# A nanobody against a Saccharospirillaceae acylphosphatase

## The starting interface

The target was an acylphosphatase from Saccharospirillaceae, and the binder was a 118-residue nanobody. Residues are numbered sequentially along each chain, not by an antibody scheme. All structures and outcomes here were computed, and none was confirmed by experiment.

Target sequence: MLCMKAWVYGKVQGVGYRMYCRKRARELGVAGYAQNLPDGRVEVLMYGEEDALSAMIDSLHEGPRFSQVLGVDVERVSTGETPPQGFMTG

Starting design: EVQLQESGGGLVQAGGSLRLSCAASGSIANAFAAGWYRQAPGKQREVVAVIKSSGSTNYVDSVKGRFTISRDNAKNTVYLQMNSLKPEDTAVYYCNVKPRRSLVDSEWGKGTLVTVSS

This is the structural model for those sequences.
Amino acid sequence: MLCMKAWVYGKVQGVGYRMYCRKRARELGVAGYAQNLPDGRVEVLMYGEEDALSAMIDSLHEGPRFSQVLGVDVERVSTGETPPQGFMTG
Amino acid sequence: EVQLQESGGGLVQAGGSLRLSCAASGSIANAFAAGWYRQAPGKQREVVAVIKSSGSTNYVDSVKGRFTISRDNAKNTVYLQMNSLKPEDTAVYYCNVKPRRSLVDSEWGKGTLVTVSS
Repeated sequence: MLCMKAWVYGKVQGVGYRMYCRKRARELGVAGYAQNLPDGRVEVLMYGEEDALSAMIDSLHEGPRFSQVLGVDVERVSTGETPPQGFMTG
Repeated sequence: EVQLQESGGGLVQAGGSLRLSCAASGSIANAFAAGWYRQAPGKQREVVAVIKSSGSTNYVDSVKGRFTISRDNAKNTVYLQMNSLKPEDTAVYYCNVKPRRSLVDSEWGKGTLVTVSS
């Protein structure tokens, strides 16, 4: 199990991006969250198996039909005391 | 592991054109996306253009209509056609690829310098 955080840039808010992330995360068995940031980015926390996270990252670069993803910055993070359960949007 | 080498930079007058090339050491046909980025002195590296495996492209607003990203999978090469160049486009240009099913991008190369004189 790995924990990673991504910041997604582009036209990624108001285009169904967070719901797209939730759908893909649930299909892949990835826990975490997708949250809009005030600067227009989407922050995505991902917790899961390495193969699932690599597939999730592919999905972040694609995005939903009406998005324009210009970039995804990814880093490995610690889960803290309690790993996330399920995948939430905010 | 994909290694990248950028070329095609140089000195050009405003209004001119350059074509940048990015040669990859591995097959880019499996890459999910490829992109061009630039870094001006004293600034952070910024995205310029992205091309996805589907052929879909996205551009930062400041280059829309002037720059075109493309790729040739047979040559393992990503291109950036830069037209109507402005002094503000002066930067070191880098390419990067997003391999499928990878937790990391390719490593950054040394880049290629583009200088646009007024």

The binder lay across a helical stretch of the target and the strands beside it. In CDR1, Phe32 rested against target His61 and Glu62. Binder Val47 and Val50 covered target Leu70, while CDR2 residues Lys52 and Asn58 hydrogen-bonded to the target backbone at Glu62 and Val69, respectively. In CDR3, Lys98 met target His61, Arg101 formed a salt bridge with target Asp58, and Leu103 sat among target Met4, Glu50, Leu53 and Ser54.

Each mutant was built on the template, meaning the best design up to that point, and compared with it. All substitutions were in the binder.

## CDR3 and CDR1 along the helix

Introduced into the starting design, Pro99His/Arg100Asn/Leu103Ile produced a predicted loss in binding. Pro99 and Arg100 had only grazed target Asp58, whereas Leu103 had been well seated. The mutant could not be placed reliably on the target, so its contacts offered no explanation, and the template was kept.

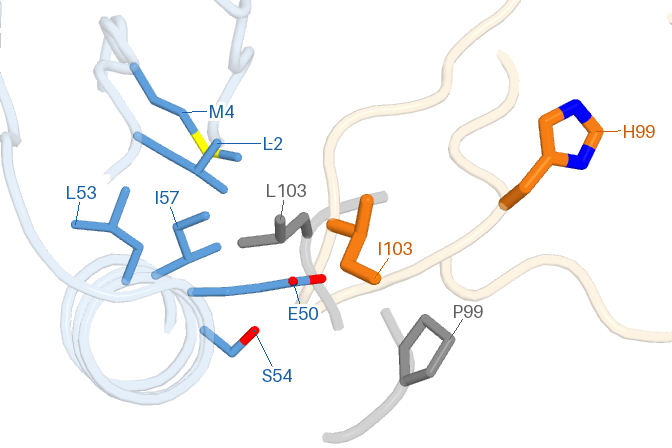
Leu103Ile and Pro99His with target residues including Met4, Leu53 and Ser54; old side chains are gray, new ones orange and the target's residues blue. Throughout, dashed lines are the polar contacts of just the one model drawn; the text counts only contacts that most of the models share.

Against the template, the Asn30Asp/Phe32Arg mutant won on predicted affinity. Neither residue at position 30 held on to the target. Where Phe32 had simply leaned on target His61 and Glu62, Arg32 lay against Ile57 and His61, hydrogen-bonded to the side chain and backbone of target Ser54, and formed a salt bridge with Asp58. Arginine's long stem and charged tip seemed well matched to this partly nonpolar, partly acidic surface.

Binder Arg100 also took over from Arg101 in pairing with target Asp58, and new salt bridges joined binder Asp61 to target Lys11 and binder Lys98 to target Asp73. This mutant became the template.

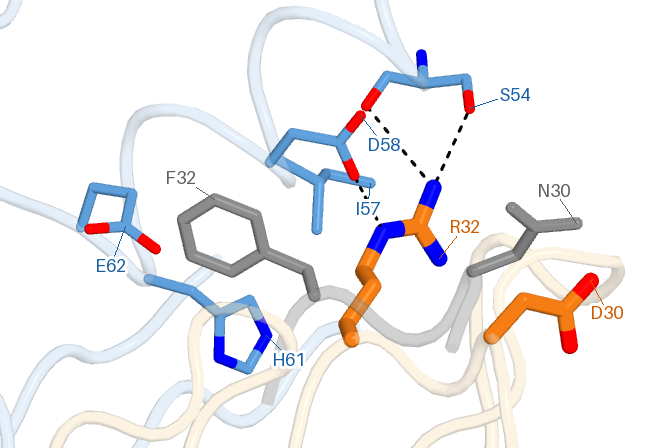
Phe32Arg and Asn30Asp with target Ser54, Ile57, Asp58, His61 and Glu62.

The complex bearing Leu103Ile alone was predicted to be about as tight as the template's. Leu103 had touched target Met4, Ser54 and Ile57, while isoleucine, which branches closer to the backbone, reached only Met4. The lost packing had no clear cost here, but with nothing gained, leucine stayed.

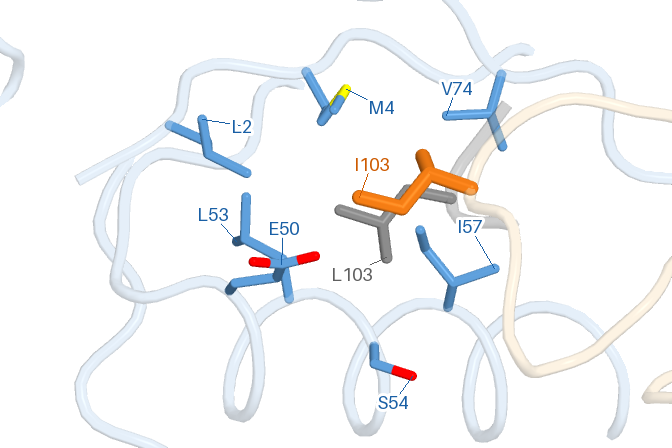
Leu103Ile with target residues including Met4, Leu53, Ser54 and Ile57.

## CDR2 near target Leu70, with CDR3

Val50Tyr/Lys52Met/Arg100Asn was evaluated next and was predicted to bind more weakly than the template. Tyr50 kept valine's contact with target Leu70, added Gly71 and hydrogen-bonded to His61. However, Met52 could not reproduce the lysine's hydrogen bonds to the target backbone at His61 and Glu62, and neutral Asn100 gave up the salt bridge to Asp58. These polar losses may have outweighed the tyrosine's additions, and the mutant was dropped.

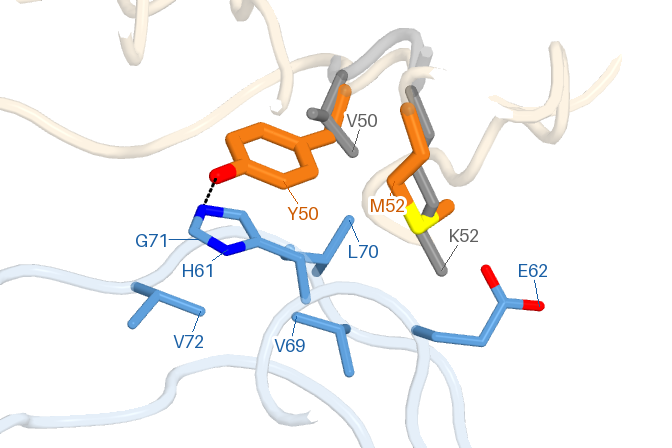
Val50Tyr and Lys52Met with target residues including His61, Glu62, Leu70 and Gly71.

With Val50Phe/Arg100Lys/Asp105Glu in place, predicted binding fell. Though larger than valine, Phe50 only brushed target Leu70. Lys100 kept the positive charge but not the salt bridge to target Asp58, and Glu105 lost the aspartate's faint contact with target Val74. Binder Arg32 and Asn58 each shed a hydrogen bond as well. No single cause could be picked out, and the template stood.

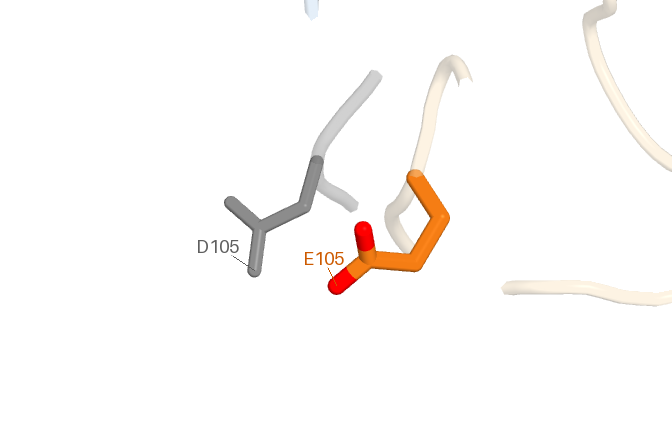
Asp105Glu, with no target residue near enough to be drawn.

## Around target His61 and Glu62

Introducing Arg32Phe/Ala34Ser into the template produced a predicted loss in binding. Ala34 had made no lasting contact, whereas Arg32 had been bonded to target Ser54 and Asp58. No dependable binding mode emerged for the mutant, which was set aside. Removal of the arginine was the likelier cause, though Ser34 could not be excluded.

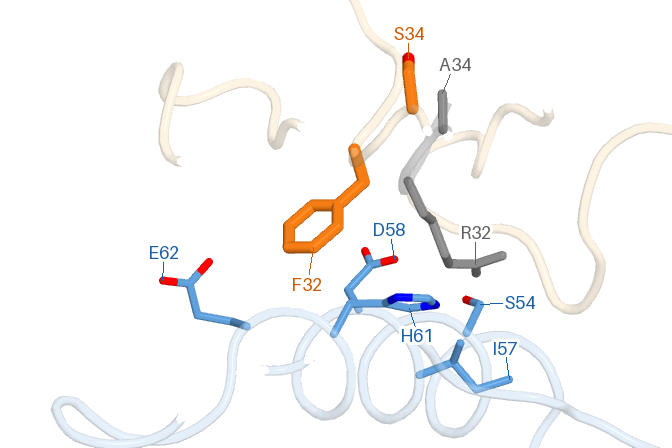
Arg32Phe and Ala34Ser with target Ser54, Ile57, Asp58, His61 and Glu62.

Against the template, the Lys98His mutant won on predicted affinity by a wide margin. Lys98 had touched target His61, hydrogen-bonded to the Val72 backbone and formed a salt bridge with Asp73. His98 kept only the His61 contact, so its own interactions did not explain the gain. Elsewhere, binder Ala33 came against target His61, and binder Ser54 hydrogen-bonded to target Glu62 through both backbone and side chain. The shorter residue may have let CDR1 and CDR2 settle closer to the helix. His98 was carried forward.

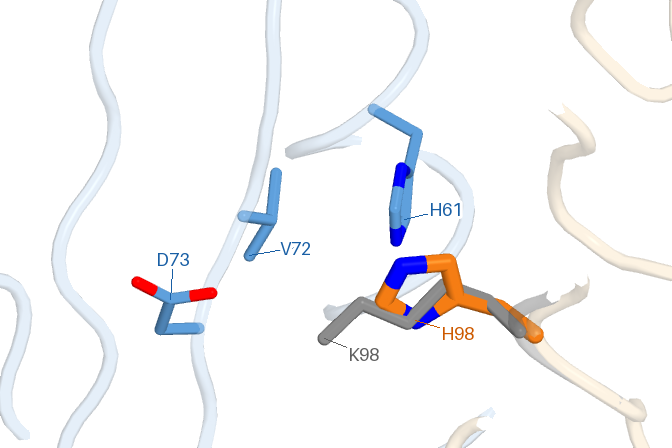
Lys98His with target His61, Val72 and Asp73.

The complex bearing Ala33Gln/Lys52Arg/Tyr59Asn was predicted to be looser than the template's. Gln33 added a hydrogen bond to target His61. Arg52 gained a salt bridge with target Glu62 and traded a backbone hydrogen bond there for one at Val69, while position 59 stayed peripheral. Binder Ser56 also bonded to Glu62, but binder Ser54 lost its backbone bond to that residue and Val104 left target Met4. The larger side chains perhaps disturbed a close fit, and the mutant was not kept.

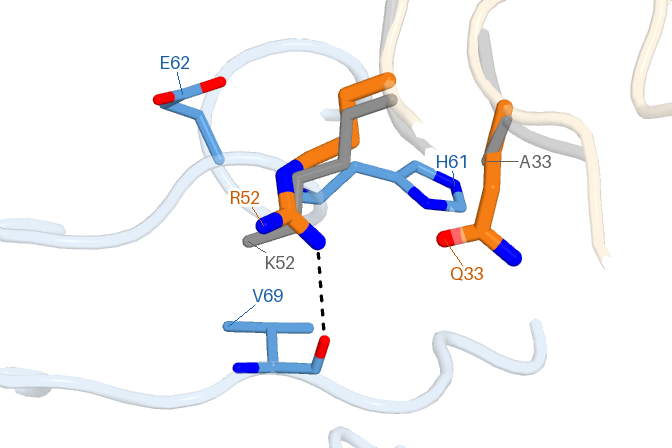
Lys52Arg and Ala33Gln with target His61, Glu62 and Val69.

Ser54Gly, evaluated alone, was predicted to bind more weakly than the template. Both the side-chain and backbone hydrogen bonds from this binder position to target Glu62 disappeared, as did the contacts of binder Ala33 with target His61 and binder Val104 with target Met4. A hydroxyl is a good partner for a carboxylate, and glycine may also have loosened the loop. Serine was retained.

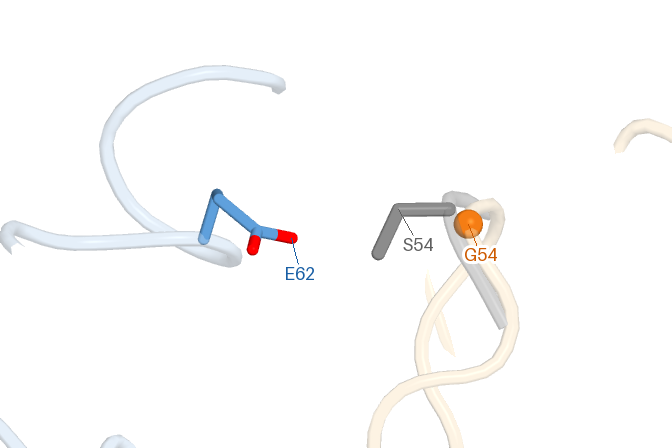
Binder Ser54Gly with target Glu62.

## CDR3 beside the strands, with CDR2

With Ser54Asn/Tyr59Phe/Val104Phe in place, predicted binding fell sharply. Asn54 did not maintain the serine's bonds to target Glu62, and Phe59 remained marginal. Val104 had touched target Met4, Val74 and Glu75, whereas Phe104 exchanged Val74 for Arg76. Binder Ala33 and Lys52 also lost packing at the His61 end of the helix, suggesting a shifted fit. The template was unchanged.

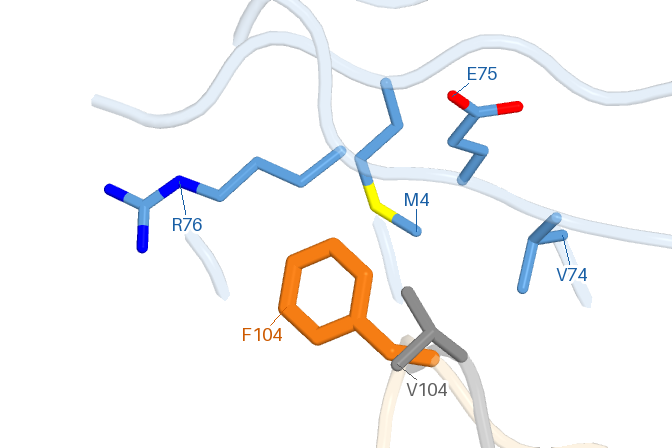
Val104Phe with target Met4, Val74, Glu75 and Arg76.

Introduced into the template, Tyr59Glu/Arg101Ser/Val104Ser produced a predicted gain in binding. Glu59 skimmed target Gln68 and Leu70 much as tyrosine had, and neither Arg101 nor Ser101 engaged the target consistently. Ser104 touched only target Val74, giving up Met4 and Glu75, while binder Arg32 gained packing against target Ser54. Less bulk in CDR3 may have eased the fit, but the contacts did not single out any substitution. All three entered the template.

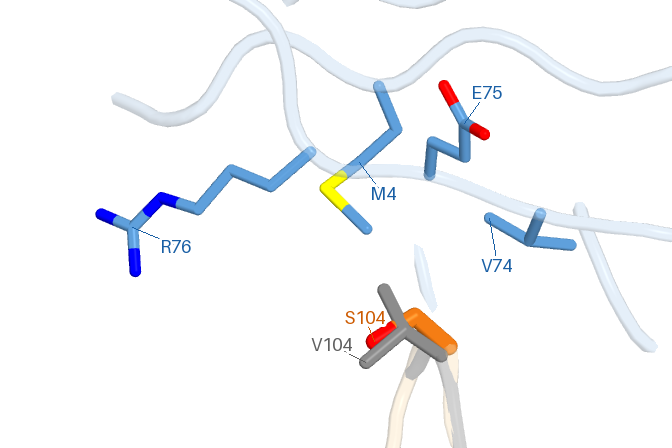
Val104Ser with target Met4, Val74, Glu75 and Arg76.

## The helix and its neighboring strand residues

Against the template, the Arg32Val mutant lost heavily on predicted affinity. Valine touched target Asp58 and His61, but lacked the arginine's salt bridge, its hydrogen bonds to target Ser54 and its contact with Ile57. Binder Ser54 also lost its side-chain bond to target Glu62, and a new backbone bond from binder Ser101 to target Asp58 did not compensate. This lone substitution showed how much the modelled complex depended on Arg32, which stayed.

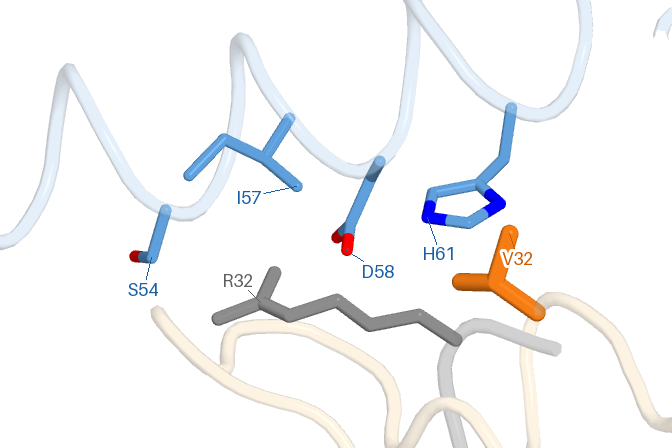
Arg32Val with target Ser54, Ile57, Asp58 and His61.

The complex bearing Leu103Ile, now tried on the updated template, was predicted to be looser. Isoleucine kept target Met4, Ser54 and Ile57 but missed Leu53. Since the same substitution had been neutral earlier, leucine's longer reach seemed to matter only in some settings. Leu103 was kept.

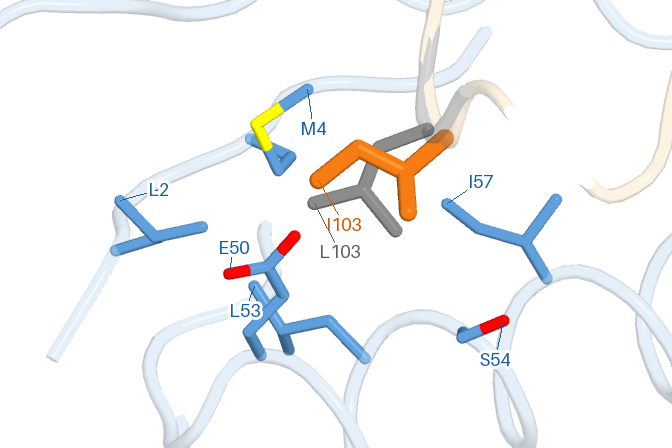
Leu103Ile with target residues including Met4, Leu53, Ser54 and Ile57.

When Ser104Leu was evaluated, it was predicted to bind more weakly than the template. Leucine extended beyond target Val74 to Met4, Glu75 and Arg76. Meanwhile, binder Leu103 slid from target Leu53 toward Glu50, and Arg32 lost packing against target Ser54. As with phenylalanine, bulk here may have displaced more useful neighbors, so serine remained.

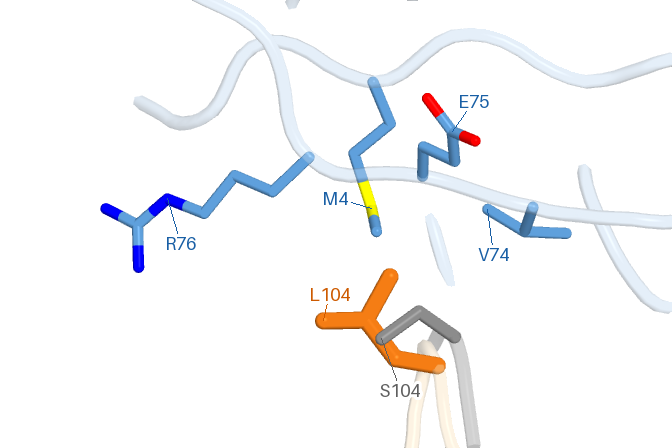
Ser104Leu with target Met4, Val74, Glu75 and Arg76.

With Arg32Leu/Ser53Thr in place, predicted binding dropped steeply. Binder Ser53 had made no persistent contact, and the mutant's position on the target was too uncertain to interpret. Leucine cannot supply the arginine's charge or side-chain hydrogen bonds, which probably contributed. The mutant was discarded.

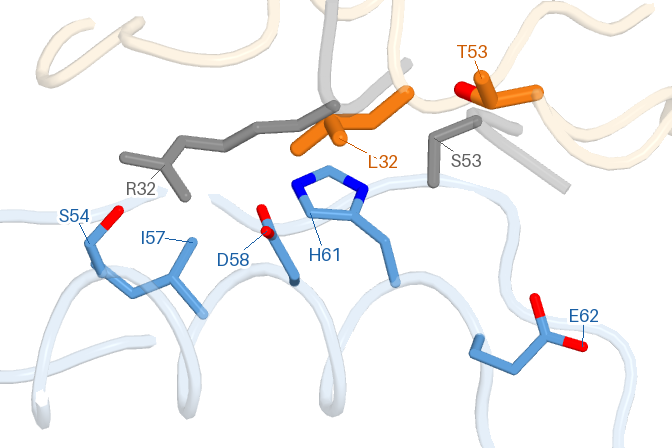
Arg32Leu and Ser53Thr with target Ser54, Ile57, Asp58, His61 and Glu62.

Introducing Arg32Phe/Val50Ile into the template produced a large predicted loss in binding. Ile50 met target Leu70 as valine had. Phe32 covered target Ser54, Ile57, Asp58 and His61 without any hydrogen bond or salt bridge, and binder Lys64 lost its bond to target Gln68. Filling the arginine's space was apparently not enough, and the template was retained.

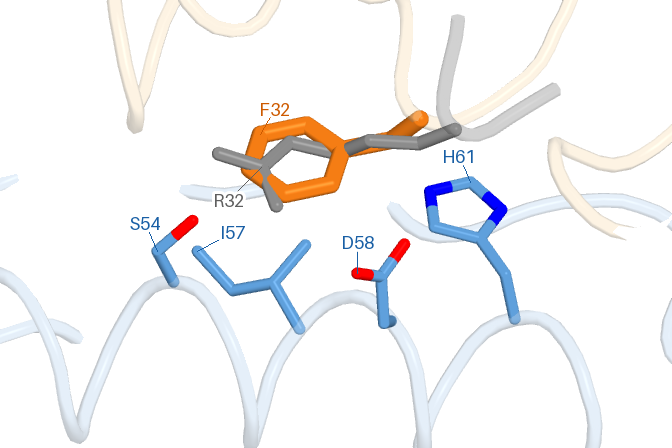
Arg32Phe with target Ser54, Ile57, Asp58 and His61.

## What this target wants

The best design carried Asn30Asp/Phe32Arg/Tyr59Glu/Lys98His/Arg101Ser/Val104Ser. It had a confidently modelled interface and was predicted to bind far better than the starting design.

Final design: EVQLQESGGGLVQAGGSLRLSCAASGSIADARAAGWYRQAPGKQREVVAVIKSSGSTNEVDSVKGRFTISRDNAKNTVYLQMNSLKPEDTAVYYCNVHPRSSLSDSEWGKGTLVTVSS

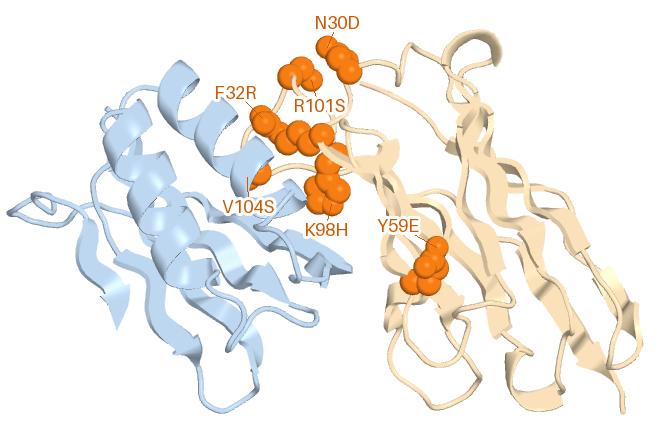
The whole final complex, with the target in pale blue, the binder in pale orange and side chains that differ from the start as orange spheres.

The predictions favored an interface centered on the target's helix. Binder position 32 called for arginine, bonding to target Ser54 and Asp58 while lying against Ile57 and His61. Histidine was strongly preferred to lysine at binder position 98, beside target His61, and serine suited binder position 54, opposite target Glu62. Leucine at 103 fitted the patch around target Met4, Leu53 and Ile57, with a small residue next to it at 104.

Binder Arg100 paired with target Asp58, Lys52 bonded to the target backbone at Glu62, and Val50 covered target Leu70. These three appeared worth keeping, although they were only changed in combinations.

The predictions disfavored nonpolar residues at binder position 32, bulk at 104 and loss of the serine at 54. Extra contacts at one position were a poor guide, since several mutants gained them while disturbing the fit along the helix.